Tuning a nanobody against a Streptomyces DUF1877 family protein

The target, a DUF1877 family protein from Streptomyces: MSAEFTMRRISPVVYDRMMRGEPPFPYRYVAESGQVAKRWEITAVILAHGNQADPGPAVAIVGGRRIPGEPDDHGGTRAFSAAEVVTVAQALEAFSEDEFQRRFERLDFTGVLGAESDGRPGHGIDIYLDCLHHLRAFYGAAGRAGNAMMLWLA

The starting nanobody (VHH): QVQLQESGGGLVQPGGSLRLSCAASGRTGGIYAGSWFRQAPGKEREFVAVALLIGGLTFYADSVQGRFTVSRDDAKNTVYLQMNSLKPEDTAVYYCAISLENFFFNNYDYWGQGTQVTVSS

In silico complex, binder last:
């Protein structure tokens, strides 16, 4: 069963309390909005930098800070500060859709959830571009509003 | 205080294979990202591969894609690099790097001291 990737915008005040480890409450219930990104595994592989030290724009899915006191299974719930959200939003906007298409056609996705046994993606490119567009829209809106972000797999 | 110990380097002929290990000890907790870098004489250190906790995803530099496999054994806090079809161009000191707290741009908490891989006829 594939885990779903969830993003939720949170206020900087909530972020600061959470990162200070203040008394527990269900942080996900204080989020201003949330969105489930589908087909995130293959999209993350396409967005990653192949010859650089960091995952590049894939950090929108696989990055973030550990939240104090949160369980560590599957990387747990992670967060970006409001400033980090702006940085991630900019990286997502700067990523060329022509480059996205080239990587979709060129890369071997063997072993990635959602790929066929021959290493090809299980869907046409529009499905994965939709994931990129949802990431851009969500991070962009969060950045413009001065929001921080929570991320998790459910 | 985390210490990383790389092992498995050595001398191998072109076309051969080696398996590198990076064992993390000390106050570890879960490894969020386990990565390999390499540096050939006179060159800058370059990214090779990373194994992420999130989704079990792996990423590779173009120069090693299809030949190298990064993996991890979380019970042993160990990251591996299986290197197949080795070429003279792969000759370098290989470094392990891990992140325990953050999955941000270029942010690894600990680095190993390196292990030499030499590919020569």
């Amino acid at each position: 069963m594939s885990a779903e990737f969830t993003m939720r915008r949170i206020s900087p005040v909530v972020y600061d309390r959470m990162m200070r480890g203040e008394p527990p409450f269900p942080y996900r219930y204080v989020a201003e909005s949330g969105q489930v990104a589908k087909r995130w595994e293959i999209t993350a592989v396409i967005l990653a930098h192949g010859n650089q030290a960091d995952p590049g724009p894939a950090v929108a899915i696989v990055g973030g800070r550990r939240i104090p006191g949160e369980p560590d299974d599957h990387g747990g719930t992670r967060a970006f500060s409001a400033a980090e959200v702006v940085t991630v939003a900019q990286a997502l906007e700067a990523f060329s859709e022509d480059e996205f298409q080239r990587r979709f056609e060129r890369l071997d996705f063997t072993g990635v959830l959602g790929a066929e046994s021959d290493g090809r993606p299980g869907h046409g490119i529009d499905i994965y571009l939709d994931c990129l567009h949802h990431l851009r829209a969500f991070y962009g809106a969060a950045g413009r509003a001065g929001n921080a972000m929570m991320l998790w797999l459910a | 205080q985390v210490q990383l110990q790389e092992s498995g380097g050595g001398l191998v002929q072109p076309g051969g294979s080696l398996r590198l290990s990076c064992a993390a000890s000390g106050r570890t907790g879960g490894i969020y990202a386990g990565s390999w870098f390499r540096q050939a004489p006179g060159k800058e250190r370059e990214f090779v591969a990373v194994a992420l906790l999130i989704g079990g995803l792996t990423f590779y530099a173009d120069s090693v894609q299809g030949r190298f496999t990064v993996s991890r054994d979380d019970a042993k806090n160990t990251v591996y690099l299986q290197m197949n079809s080795l070429k003279p161009e792969d000759t370098a000191v290989y470094y392990c790097a891990i992140s325990l707290e953050n999955f941000f741009f270029n942010n690894y908490d600990y680095w190993g001291q390196g292990t030499q891989v030499t590919v020569s006829s």

The site combined target helices carrying Val45, Val59 and Thr87 with loops around Asp54 and Gly64. The binder's CDR2 lay against target Val45, Ala48 and Val62, while its CDR3 followed the Gly63 to Arg66 stretch and reached Phe80 and Thr87. Numbering is sequential along each chain, not an antibody scheme.

All structures and outcomes were computed, so experiments might show something different. Each trial was built on the best design so far, called the reference, and compared with it.

1. The binder was changed by F103N/F105S, and predicted binding suffered greatly. Binder Phe103 had touched target Gly63 and formed a backbone hydrogen bond with Gly64, while Phe105 had rested against target Asp54, Gly56, Val59 and Thr87. The variant could not be placed reliably, perhaps because small polar groups could not replace the buried rings.

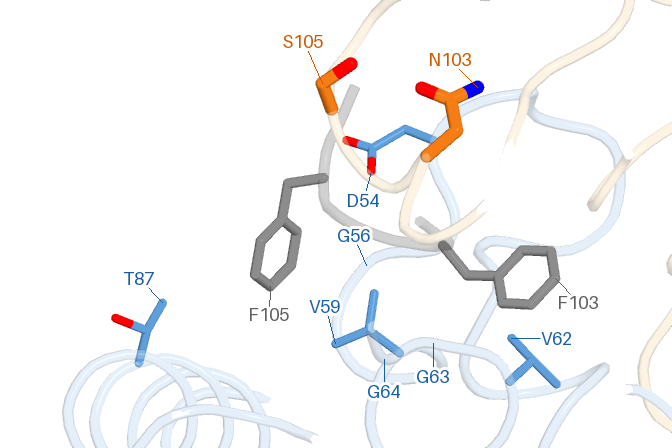
F103N/F105S near target Gly63, Val59 and Thr87, with old side chains gray, new ones orange and target residues blue. Dashes in these pictures mark polar contacts in a single prediction; the text counts only contacts that most of the models share.

2. The model said F103G/N106R weakened the interface. Binder Arg106 formed a salt bridge with target Asp54, but Gly103 only grazed the surface. Binder Phe105 also lost target Val59 and Thr87, and Glu101 lost its backbone bond to target Arg66. The new charge pair apparently could not compensate.

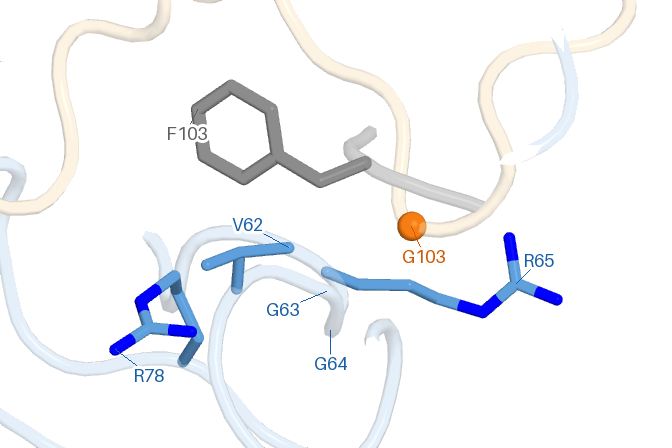
F103G beside target Gly63, Gly64 and Arg65.

3. The L100Q/F104L variant's predicted affinity stayed about level with the reference, and it was not adopted. Binder Leu104 kept the ring's contacts with target Gly64, Arg65 and Phe80, though not Glu84, suggesting that another sizeable hydrophobic group could serve. Binder position 100 lost its hydrogen bond to target Arg66, while Asn106 gained one to the backbone of target Ala53.

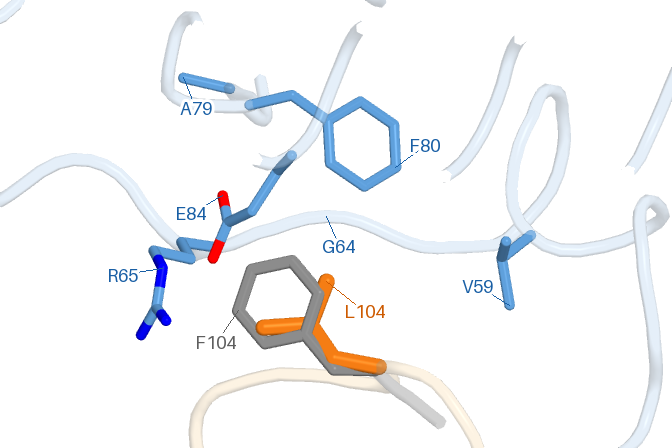
F104L beside target Arg65, Phe80 and Glu84.

4. Adding F103N/F104T/F105D was expected to make binding much weaker. The three binder rings had covered a patch including target Gly63, Phe80 and Val59, and no dependable complex emerged without them. Lost hydrophobic burial was a likely cause, and the new Asp105 may also have repelled target Asp54.

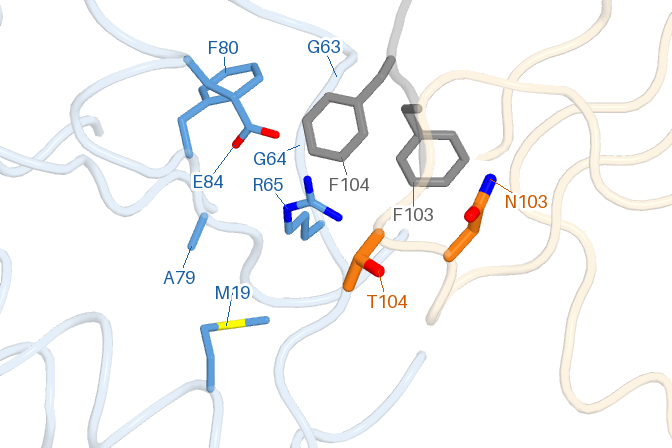
F103N/F104T overlaid on the reference pose, near target Gly63, Gly64 and Phe80.

5. The substitutions L57Y/E101M brought a large predicted impairment. Binder Leu57 had only brushed the target helix around Trp40 and Ala44, and Glu101 had bonded to target Arg66 through backbone atoms that methionine also has. The variant's placement was uncertain, and those contacts did not explain so large a drop.

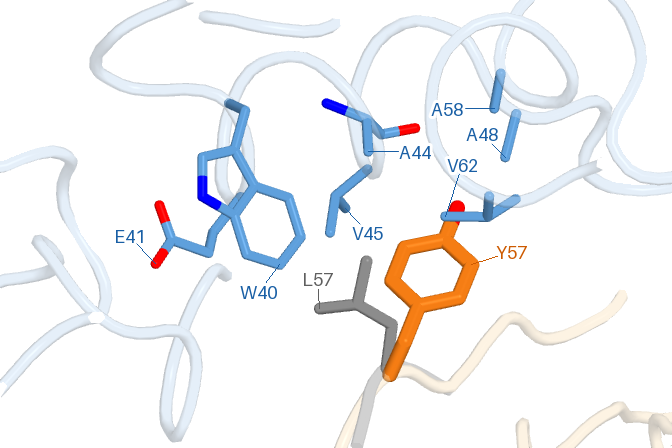
L57Y overlaid on the reference pose, near target Trp40, Glu41 and Ala44.

6. According to the model, F59M/F104N/Y108E severely weakened the interface. Binder Phe59 had covered target Val45 and Ala48, Phe104 had met target Phe80, and Tyr108 had skimmed target Ala53. Removing three aromatic rings plausibly cost packing, but with no trustworthy structure the damage could not be apportioned.

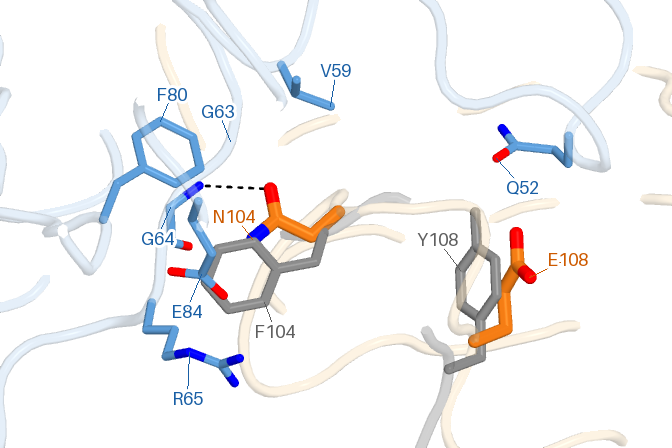
F104N/Y108E with target Gln52, Phe80 and Glu84.

7. The F59K/F105L variant's computed affinity sank far below the reference, and no convincing binding arrangement was found. Lysine would have brought a charge to the nonpolar target pair Val45 and Ala48. Leucine may also have filled the space by target Val59 and Thr87 less well than phenylalanine.

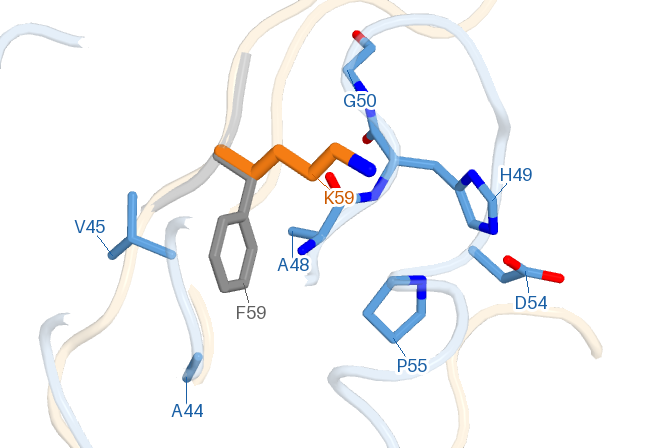
F59K overlaid on the reference pose, near target Ala44, Val45 and Ala48.

8. Adding L53V/F103Y was predicted to make binding tighter, and this variant became the reference. Binder Tyr103 kept the contact with target Gly63 and the backbone bond to Gly64, added packing against Asp54, Pro55 and Val62, and hydrogen-bonded to Asp54. Binder Val53 gave up leucine's contact with target Gly75. A ring tipped with a hydroxyl for the nearby carboxylate seemed the likelier source of the gain, though neither substitution was tested alone.

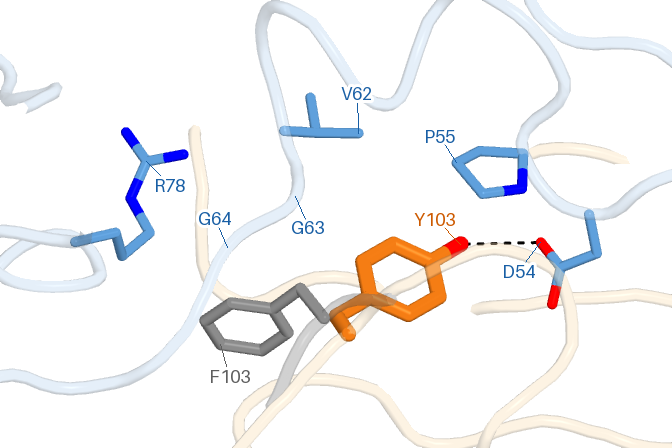
F103Y among target Asp54, Pro55, Val62 and Gly64.

9. The binder was changed by Y103L/F105Y, and modelled binding declined. Binder Leu103 held only target Pro55, losing the bonds to Asp54 and Gly64. Binder Tyr105 made no lasting contact where phenylalanine had met target Gly56, Val59, Thr87 and Ala91. That largely nonpolar patch may have had little room for a hydroxyl.

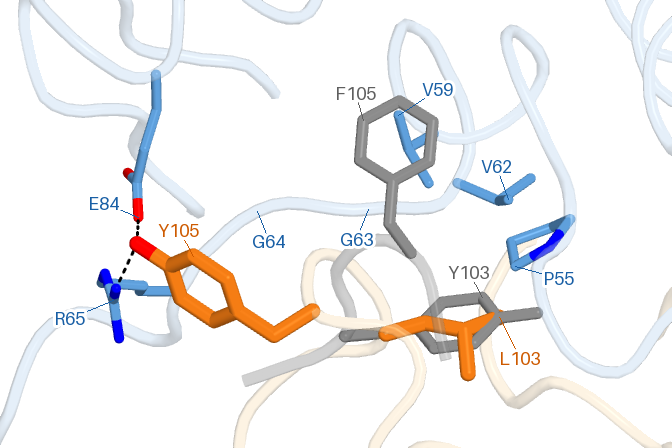
Y103L/F105Y near target Pro55, Val59 and Gly64.

10. The model indicated that F59L/N106H weakened the interface. Binder Leu59 still reached target Val45 and Ala48, but no longer Ala44 or Val62. Binder His106 kept a backbone hydrogen bond with target Asp54, where asparagine had also packed and bonded through its side chain. Both replacements seemed to fit less completely.

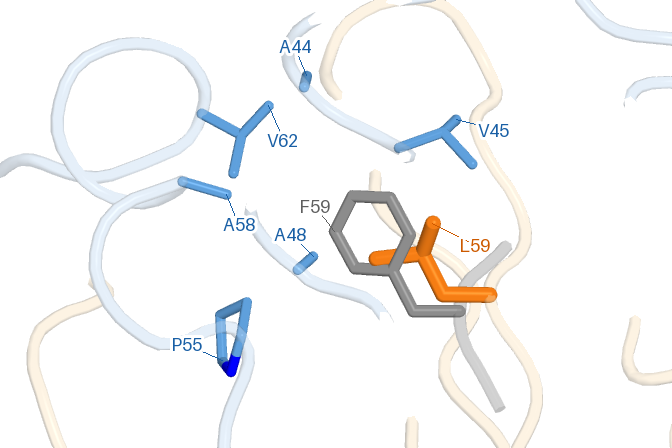
F59L beside target Ala44, Val45, Ala48 and Val62.

11. The I54R/L57I/N106I variant's predicted affinity fell far below the reference, with no reliable placement on the target. Binder Ile54 had nestled against target Val62, Arg78 and Leu153, so arginine there might have faced both greasy surface and a like charge. Isoleucine at binder position 106 also lacked the amide that had engaged the backbone of target Asp54.

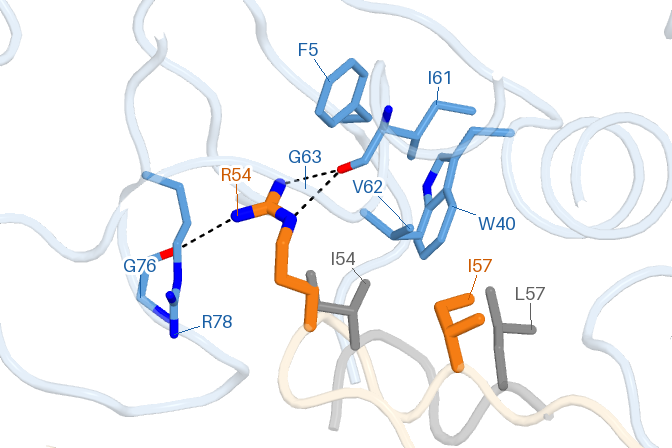
I54R/L57I near target Trp40, Val62 and Arg78.

12. Adding V53K/G55Q/N102Y was expected to tighten binding, and all three were carried into the new reference. Binder Lys53 formed a salt bridge with target Asp72, where valine had no stable partner. Binder Gln55 leaned on target Trp40, which glycine had hardly reached. Binder Tyr102 kept the contact with target Arg65 and added packing and a hydrogen bond to Glu84. Each longer side chain found something to hold, so any of them could have contributed.

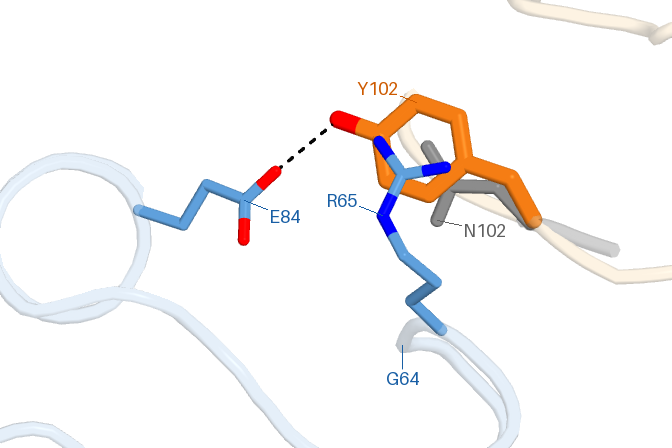
N102Y beside target Gly64, Arg65 and Glu84.

13. Changing the binder by G29A/L57Q/Y108W led to a severe predicted impairment and left its position unresolved. In the reference, binder Leu57 lay against target Trp40 and Tyr108 hydrogen-bonded to target Asp54. Glutamine was less hydrophobic and tryptophan lacked the hydroxyl, either of which might have mattered. Binder Gly29 had no regular contact to lose.

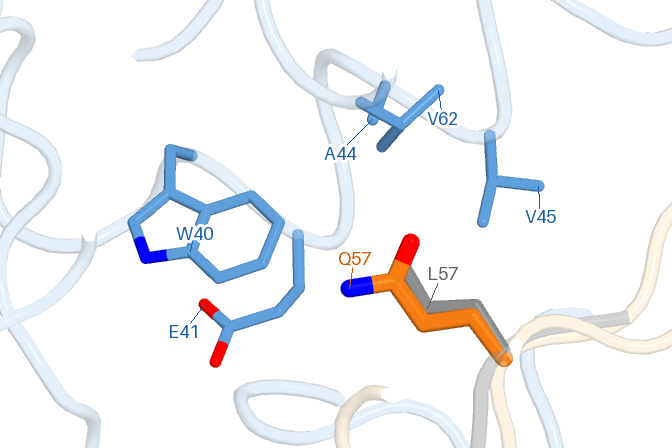
L57Q overlaid on the reference pose, near target Trp40, Glu41 and Ala44.

14. The model said F59Y/F104S/F105Y greatly weakened the interface, and it offered no credible complex. Binder Phe104 had been seated among target Val59, Phe80, Glu84, Thr87 and Val88, a space serine could hardly fill. The tyrosines would also have brought hydroxyls to mostly nonpolar surfaces around target Val45 and Ala91, possibly adding to the cost.

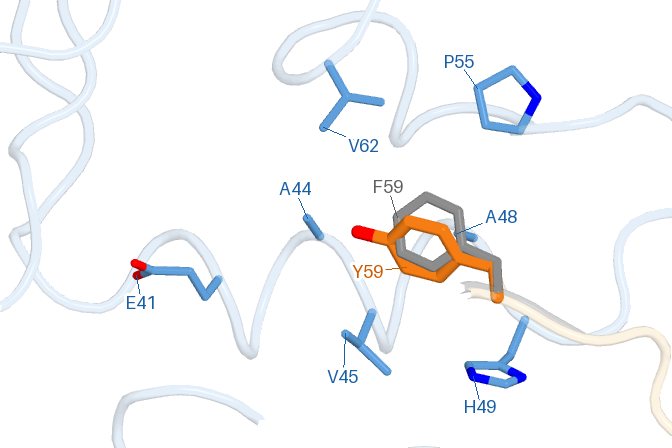
F59Y overlaid on the reference pose, near target Val45, Ala48 and Pro55.

15. The G29N/Q55M/F104A variant's computed affinity dropped far below the reference. Binder Asn29 found no lasting partner, and Met55 extended its contacts from target Trp40 to His74 and Leu153. Binder Ala104, however, retained only target Val59. The emptied space beside target Phe80 and Val88 was the most plausible cause, although binder Tyr32 also lost its hydrogen bond to target Val62.

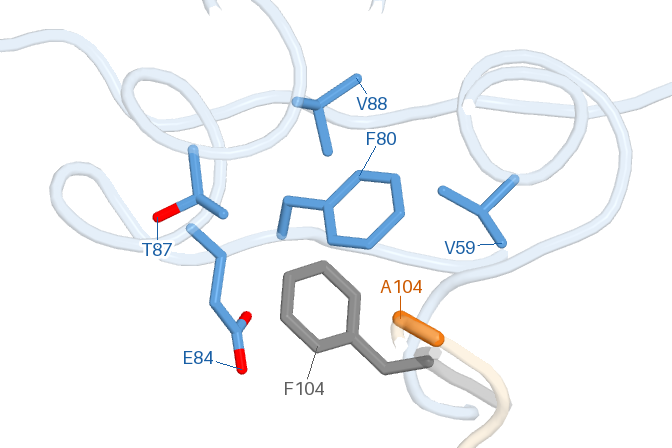
F104A among target Val59, Phe80, Thr87 and Val88.

16. Adding Y32R/Y103H was predicted to make binding much weaker. Binder Tyr32 had bonded to the backbone of target Val62 and touched Gly75 and Arg78. Arginine instead paired with target Asp72 but came close to the positive Arg66. Binder His103 lost the bonds to target Asp54 and Gly64, and the nanobody shifted. Repulsion and lost anchoring may both have played a part.

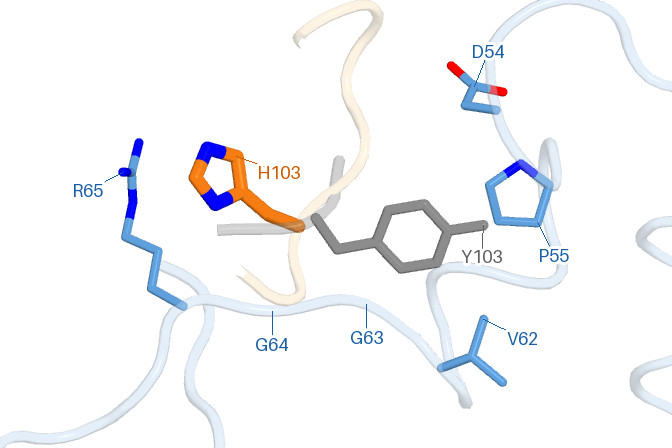
Y103H near target Asp54, Gly63 and Gly64.

The best design was the one from trial 12, with predicted binding far better than at the start. It carried L53K/G55Q/N102Y/F103Y relative to the starting nanobody.

Its sequence: QVQLQESGGGLVQPGGSLRLSCAASGRTGGIYAGSWFRQAPGKEREFVAVALKIQGLTFYADSVQGRFTVSRDDAKNTVYLQMNSLKPEDTAVYYCAISLEYYFFNNYDYWGQGTQVTVSS

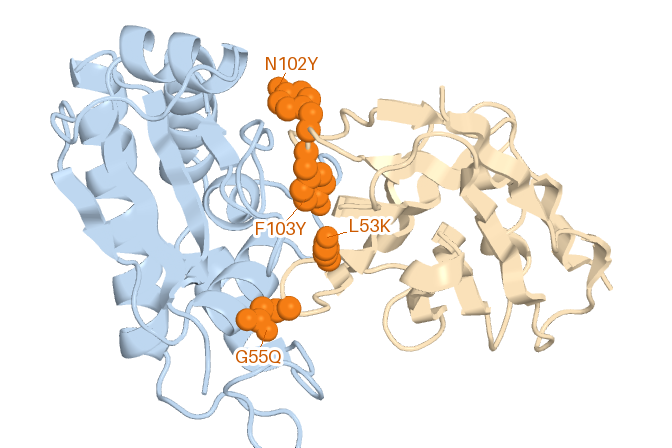
The final complex, with the target pale blue, the binder pale orange and side chains that differ from the start as orange spheres.

For this target, the predictions favored an aromatic CDR3. Binder Tyr103 combined packing with a hydrogen bond to target Asp54, which binder Asn106 and Tyr108 also engaged. Binder Phe104 and Phe105 covered the patch around target Val59, Phe80 and Thr87, with leucine apparently tolerated at 104 in the starting design. In CDR2, the preference was for hydrophobic Ile54, Leu57 and Phe59 against target Trp40, Val62 and Val45. Around that core, binder Lys53, Gln55 and Tyr102 were favored as a set, reaching target Asp72, Trp40 and Glu84.

The predictions disfavored variants with small or polar residues at binder position 104, any tested replacement for Phe59, Leu57 or Phe105, a side chain smaller than phenylalanine at 103, or positive charge at 32 or 54. Because these substitutions always came in combinations, each warning was an inference. The pattern they supported was to keep the hydrophobic core filled and add polar contacts where the target offered a partner.